Mutating a nanobody against a bacterial nucleotidyltransferase domain

Our target was a bacterial protein containing a polymerase beta nucleotidyltransferase domain. The site ran from a helix near its N-terminus, through a short loop, into a strand.

Target sequence: MLQLREQDRHTLQATLARFPEVRRAWVFGSRAAGRARRASDIDLAIEAPALAPARWHDLIEALEQAPVIYRLDVIHLDTLDDPVLKQAILHNRTPL

Starting nanobody: EVQLVESGGGLVQAGGSLRLSCVASGITLDDDKLAWYRQPPGNERDWVATIIDDLTFYADSVKGRFTVSRDNAKNTLYLQMNSLEPEDTATYYCWDSDNAIWGQGTLVTVSS

Folding the sequences together gives this model.
């Protein structure tokens, strides 16, 4: 169950819509599991297998400038080198 | 063979309209994240519009004038361009993010 304000969801979707390299974006962590608290971060996993490192920096900057009041914890799923975390995300994620 | 083929470009006077089509073959566009980009002469490729499921997003420069849509039965992405301006002159490309494939482009020239 996704615990995210519709305004914040739309803002994040609009920001990511500008990046052709992004196939999908996922919410994971407490907001995806229905355990979010009032001040919980928004944990995003970005599926973008063709995204160059310089473009990753552009994407992060765009997300940081987005008018969302919560902190964003953004992970590039395709380059994640922690297999335990990657499997945890794949088991507990919700489409953004 | 997997391809995206754009069509519908051409020469049009300012204030006119065009509808671009992007037909996919070898893949289906169902539920894919699809976008239009354009490359003005001598410039970099710029984002124009994106469609994700039922949601559409537009660059500020085209908002209110352009409409992106798709017809899954025809495996086709569309861009309706109204109130065209000379600044809209560019080669227009469709993009399928899920399959990471670009079309070949279709040239739109808007004369004043």
């Amino acid at each position: 169950m996704l615990q995210l304000r519709e305004q914040d969801r739309h803002t994040l979707q609009a920001t990511l819509a500008r990046f052709p390299e992004v196939r999908r974006a996922w919410v994971f962590g407490s907001r995806a599991a229905g355990r979010a608290r009032r001040a919980s971060d928004i944990d995003l996993a970005i599926e973008a297998p063709a995204l160059a490192p310089a473009r990753w920096h552009d994407l992060i900057e765009a997300l940081e400038q987005a008018p969302v009041i919560y902190r964003l914890d953004v992970i590039h799923l395709d380059t994640l080198d922690d297999p335990v975390l990657k499997q945890a995300i794949l088991h507990n994620r919700t489409p953004l | 063979e997997v391809q995206l083929v754009e069509s519908g470009g051409g020469l049009v006077q300012a204030g006119g309209s065009l509808r671009l089509s992007c037909v996919a073959s070898g893949i289906t566009l169902d539920d894919d994240k699809l976008a239009w980009y354009r490359q003005p002469p001598g410039n970099e490729r710029d984002w124009v519009a994106t469609i994700i499921d039922d949601l559409t997003f537009y660059a500020d420069s085209v908002k209110g004038r352009f409409t992106v849509s798709r017809d899954n039965a025809k495996n086709t992405l569309y861009l309706q361009m109204n109130s065209l301006e000379p600044e809209d002159t560019a080669t227009y490309y469709c993009w399928d993010s899920d399959n990471a494939i670009w079309g070949q482009g279709t040239l739109v020239t808007v004369s004043s």

Numbering is sequential along each chain, not by an antibody scheme. Every structure and binding change here came from a computer model judging predicted interfaces, and nothing was measured.

At the start, the nanobody's F57, T50 and W47 lay along the target helix, between H10 and R18. Its Y37 and W95 packed against P20 in the target loop, its K33 hydrogen-bonded to the backbone of target L16, F19 and V22, and its D98 formed a salt bridge with R24 on the target strand. At each step we mutated the parent, meaning the best design so far, and compared the two.

1. K33N+W95Y+N99S was expected to reduce affinity. In the parent, CDR1 residue K33 bonded to the target backbone and CDR3 residue W95 both covered and hydrogen-bonded to target P20, while N99 had no consistent partner. The variant could not be placed reliably. Shrinking two contacting side chains may have mattered, but the three effects could not be separated.

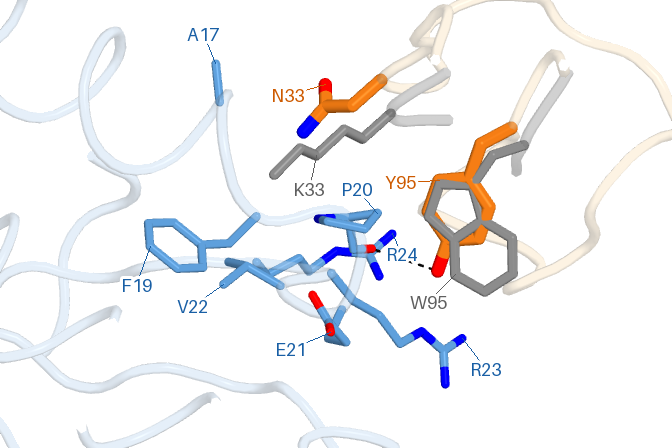
K33N and W95Y near target F19, P20 and V22, with old side chains gray, new ones orange and target residues blue. These views use one predicted model apiece and draw its polar contacts as dashes; the discussion ignores those that don't recur across predictions.

2. T50I+S97T+D98Q was predicted to be damaging. It removed the hydroxyl of CDR2 residue T50, which bonded to the backbone of target A17, added a branch at S97 beside the target loop, and neutralized the charge paired with target R24. No dependable complex emerged, and no single mutation could be blamed.

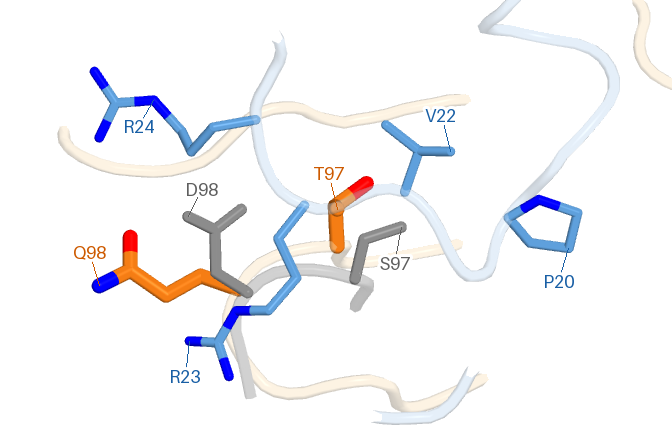
S97T and D98Q beside target P20, R23 and R24.

3. A100Q, in CDR3, was expected to enhance affinity. Alanine had made no lasting contact, whereas glutamine reached the backbone of target P20 with a hydrogen bond, a plausible source of the gain. Nearby, S97 added a bond to the backbone of target V22, although Y37, W47 and S97 each gave up a hydrogen bond. This variant became the parent.

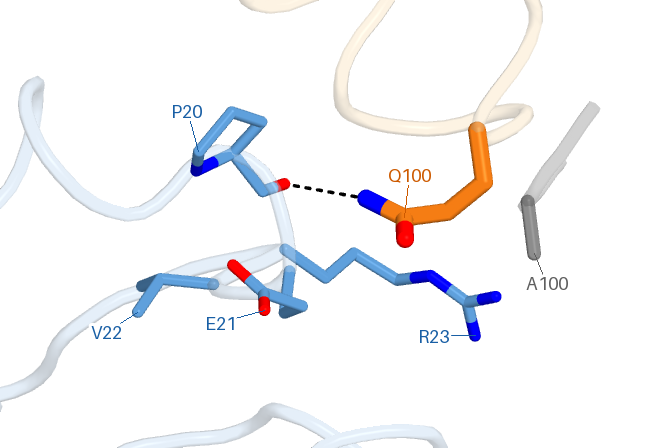
A100Q next to target P20, E21, V22 and R23.

4. For K33R, the prediction was a large drop in affinity. In this parent the lysine only grazed target V22, R23 and R24. Arginine brought its positive charge close to target R24, and repulsion may have outweighed the bond that W47 regained to the backbone of target A17.

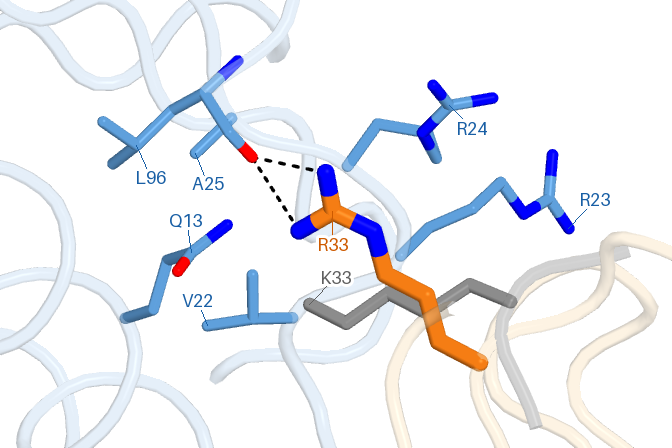
K33R facing target V22, R23 and R24.

5. T50V+I52T+Q100D was predicted to be severely damaging, and its binding mode was uncertain. The two CDR2 residues had made little or no contact, while Q100 had bonded to target P20. Aspartate is shorter and cannot donate that hydrogen bond, which made it a suspect, though it was not tested alone.

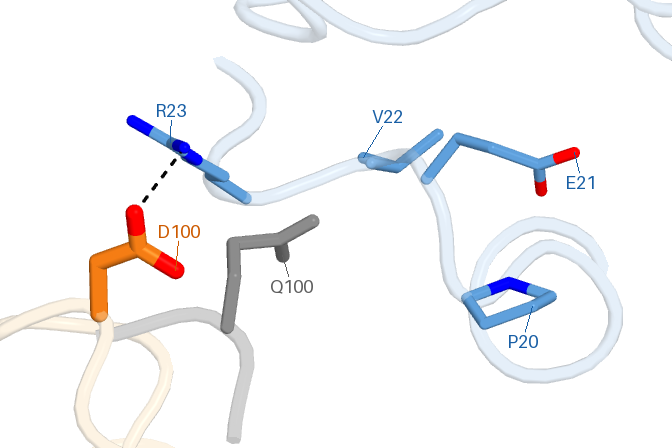
Q100D near target P20 and E21.

6. With K33W, affinity was expected to fall. Tryptophan packed against target L16 and R24, and the nanobody's I52 and L55 picked up contacts with the helix. However, F57 left target H10 and S97 lost its bond to target V22. The bulky ring may have shifted the fit, so that new contacts came at the expense of old ones.

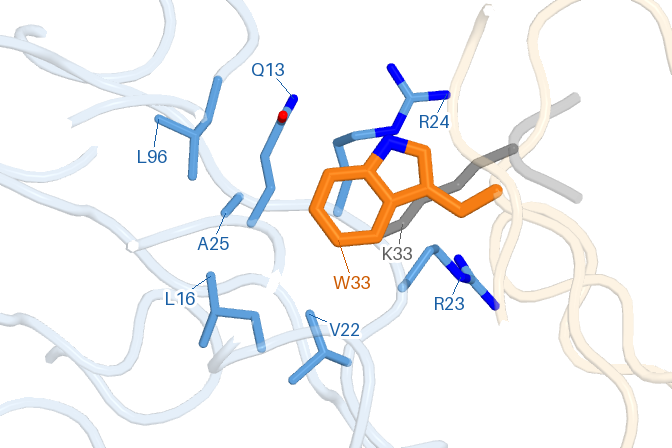
K33W with target L16, V22, R23 and R24.

7. K33S was expected to reduce affinity sharply, and the model found no convincing placement for it. The lysine's faint contacts in this parent did not explain so large an effect.

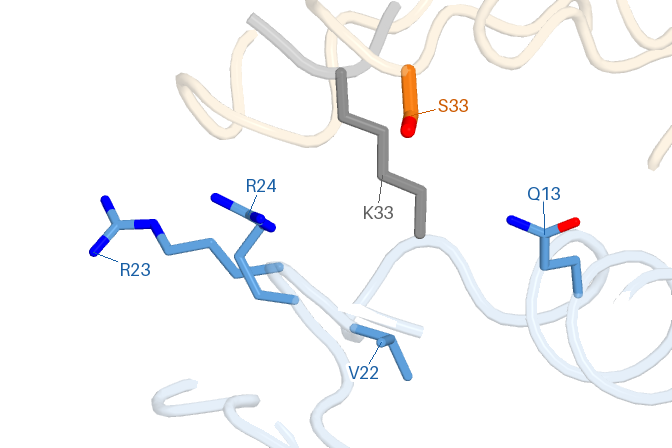
K33S opposite target V22, R23 and R24.

8. D98N, in CDR3, was predicted to be damaging. Asparagine kept roughly the shape of aspartate but lost the salt bridge to target R24 and only brushed target R23. The nanobody's D31 also lost its bond to that R24, while Y37 and W47 recovered bonds to the helix. This suggested that the negative charge helped hold the strand end of the site.

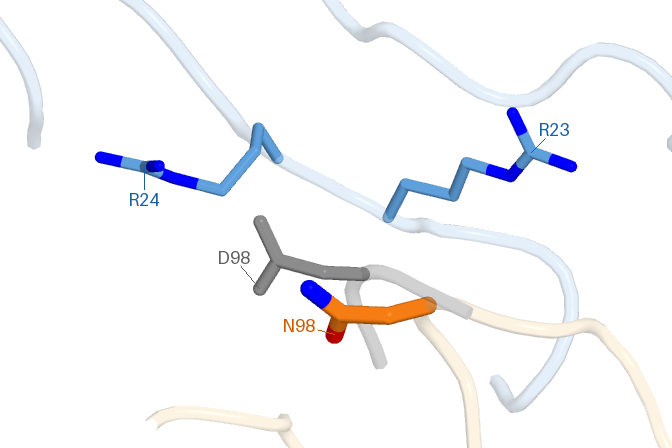
D98N beside target R23 and R24.

9. A steep loss of predicted affinity followed S97E. Serine had hydrogen-bonded to the backbone of target V22 and R23, and the variant had no trustworthy pose. Despite the arginines nearby, a carboxylate probably suited this spot poorly, since it cannot donate to backbone carbonyls and is costly to bury.

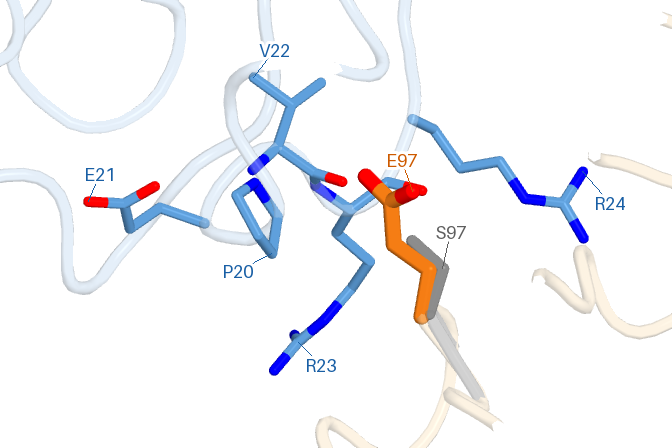
S97E, overlaid on the parent's pose, near target P20, V22 and R23.

10. F57D, in CDR2, was predicted to be highly damaging. Phenylalanine had rested against H10 and Q13 of the target helix, and with aspartate the complex could not be modelled with confidence. A small charged group presumably could not replace the ring's broad packing surface.

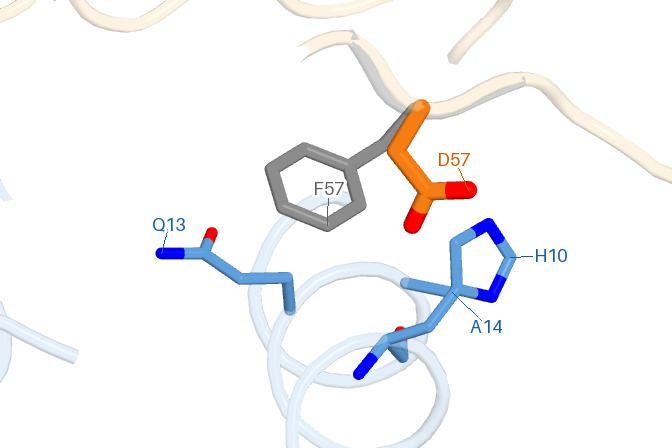
F57D, overlaid on the parent's pose, beside target H10, Q13 and A14.

11. Q100R was expected to reduce affinity greatly. Glutamine had bonded to the backbone of target P20, and the arginine variant gave no reliable pose. Arginine can also donate hydrogen bonds, so its extra length, or its charge near target R23, was a likelier problem.

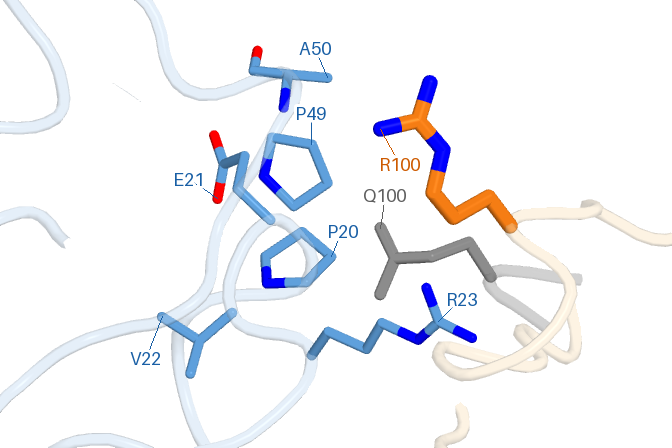
Q100R near target P20, E21 and R23.

12. S97Y was predicted to be advantageous. In place of serine's bonds to target V22 and R23, tyrosine packed against target A17 and P20 and hydrogen-bonded to the A17 backbone. Meanwhile, the nanobody's K33 gained a bond to the backbone of target R23. Tyrosine seemed to fit because it offered both a ring for nonpolar surface and a hydroxyl for backbone. We carried it forward alongside Q100.

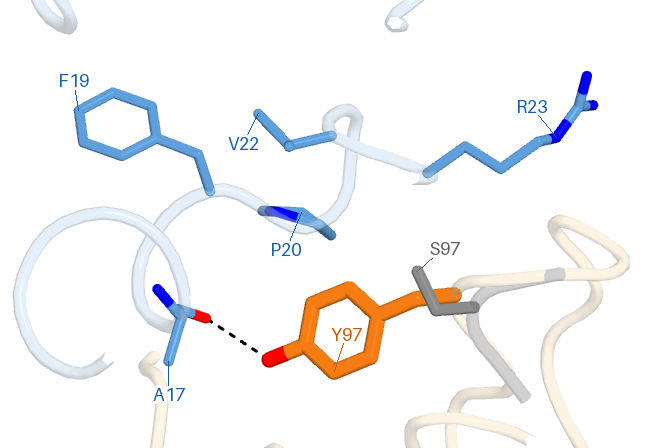
S97Y with target A17, P20, V22 and R23.

13. On the new parent, Q100R was again predicted to be very damaging. Arginine gave up the bond to target P20 and lay against target A50, outside the main site, while Y97 lost its packing on target A17. The longer side chain apparently could not do glutamine's job and disturbed the rest of CDR3.

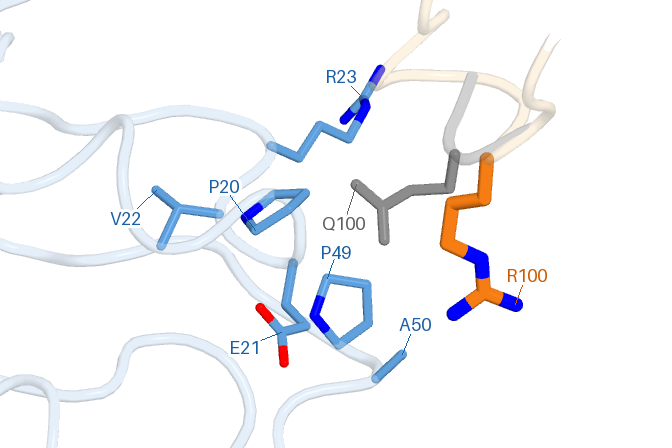
Q100R with target P20, R23, P49 and A50.

14. Y97G was expected to cause a large reduction in affinity. The packing on target A17 and P20 and the bond to A17 vanished, leaving only a glancing contact with target R23. The nanobody's K33 moved its backbone partner from target R23 to V22. The result supported a direct role for the tyrosine side chain.

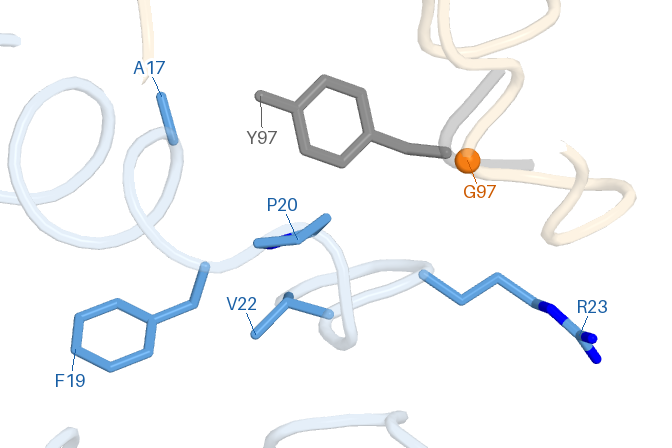
Y97G near target A17, P20 and R23.

15. This time K33R was predicted to be tolerated, with essentially no change. Like lysine, arginine bonded to the backbone of target R23 and packed on target R24, and L55 gained contact with target H10. The like charges were still close, but with Y97 present, the backbone bond may have offset a cost that dominated in step 4. The parent kept its lysine.

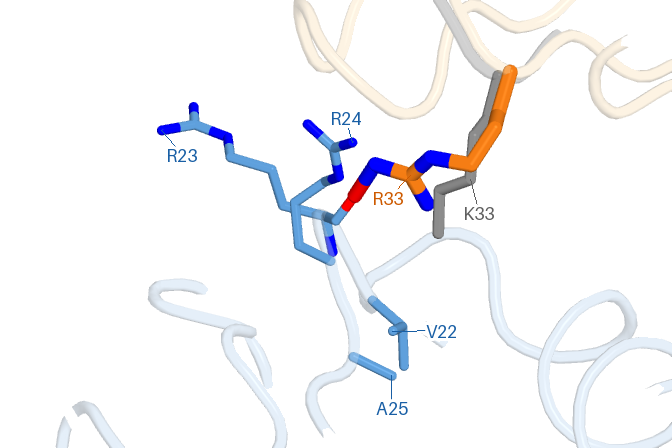
K33R alongside target V22, R23 and R24.

16. K33R+I52V+D98E was expected to enhance affinity. R33 bonded to the backbone of both target V22 and R23, no longer crowding the charge of target R24. V52 packed on target Q13, which isoleucine had hardly reached, and E98 kept the salt bridge to target R24 while also packing against it. Elsewhere, D53 formed a salt bridge with target R9, L55 met target H10, and Q100 packed on target R23. K33R alone had been neutral, so the gain seemed to need at least one of the other mutations. All three were kept.

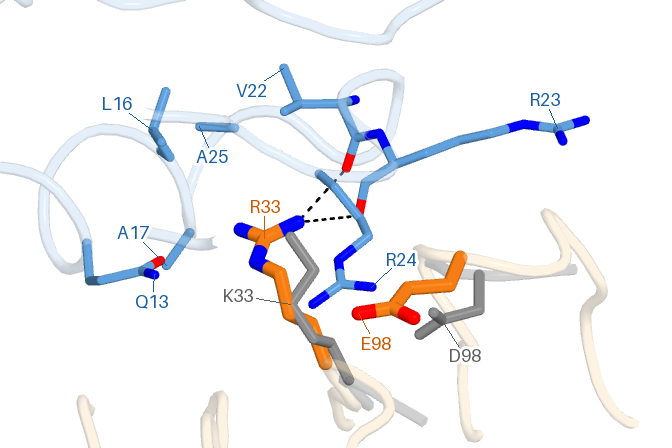
K33R and D98E near target V22, R23 and R24.

17. F57R was predicted to be strongly damaging. Phenylalanine had covered target H10, Q13 and A14, and the variant could not be positioned with any certainty. Since either charge had fared badly here, loss of the aromatic ring was the simplest explanation.

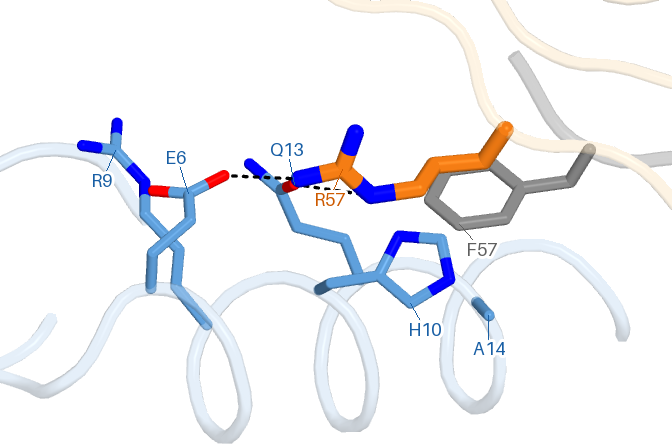
F57R beside target H10, Q13 and A14.

The best design came from step 16 and carried K33R+I52V+S97Y+D98E+A100Q. Its interface was modelled with confidence, and its predicted affinity was far better than that of the starting nanobody.

Final nanobody: EVQLVESGGGLVQAGGSLRLSCVASGITLDDDRLAWYRQPPGNERDWVATIVDDLTFYADSVKGRFTVSRDNAKNTLYLQMNSLEPEDTATYYCWDYENQIWGQGTLVTVSS

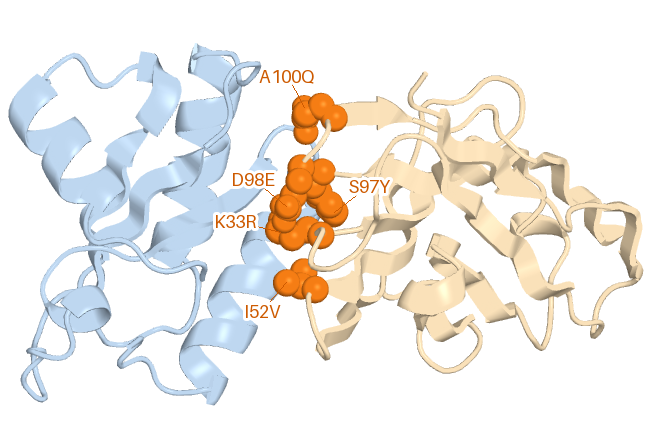
The final complex, with the target pale blue, the nanobody pale orange and the side chains that differ from the start as orange spheres.

So what did this target want? Along its helix, the predictions favored an aromatic ring at nanobody position 57, over target H10, Q13 and A14. W47, T50, V52 and L55 packed around it, and D53 paired with target R9, though none of these was tested alone. At the target loop, the predictions favored rings around P20, from Y37, W95 and Y97, together with neutral hydrogen-bond donors for the backbone: tyrosine at 97 and glutamine at 100.

At the strand, they favored an acid at nanobody position 98 to pair with target R24, and a long, basic side chain at 33 that could reach the backbone. Arginine suited position 33 only once its surroundings had changed. The choices to avoid, by these predictions, were either charge at 57, glutamate or glycine at 97, arginine at 100, a neutral amide at 98, and serine or tryptophan at 33.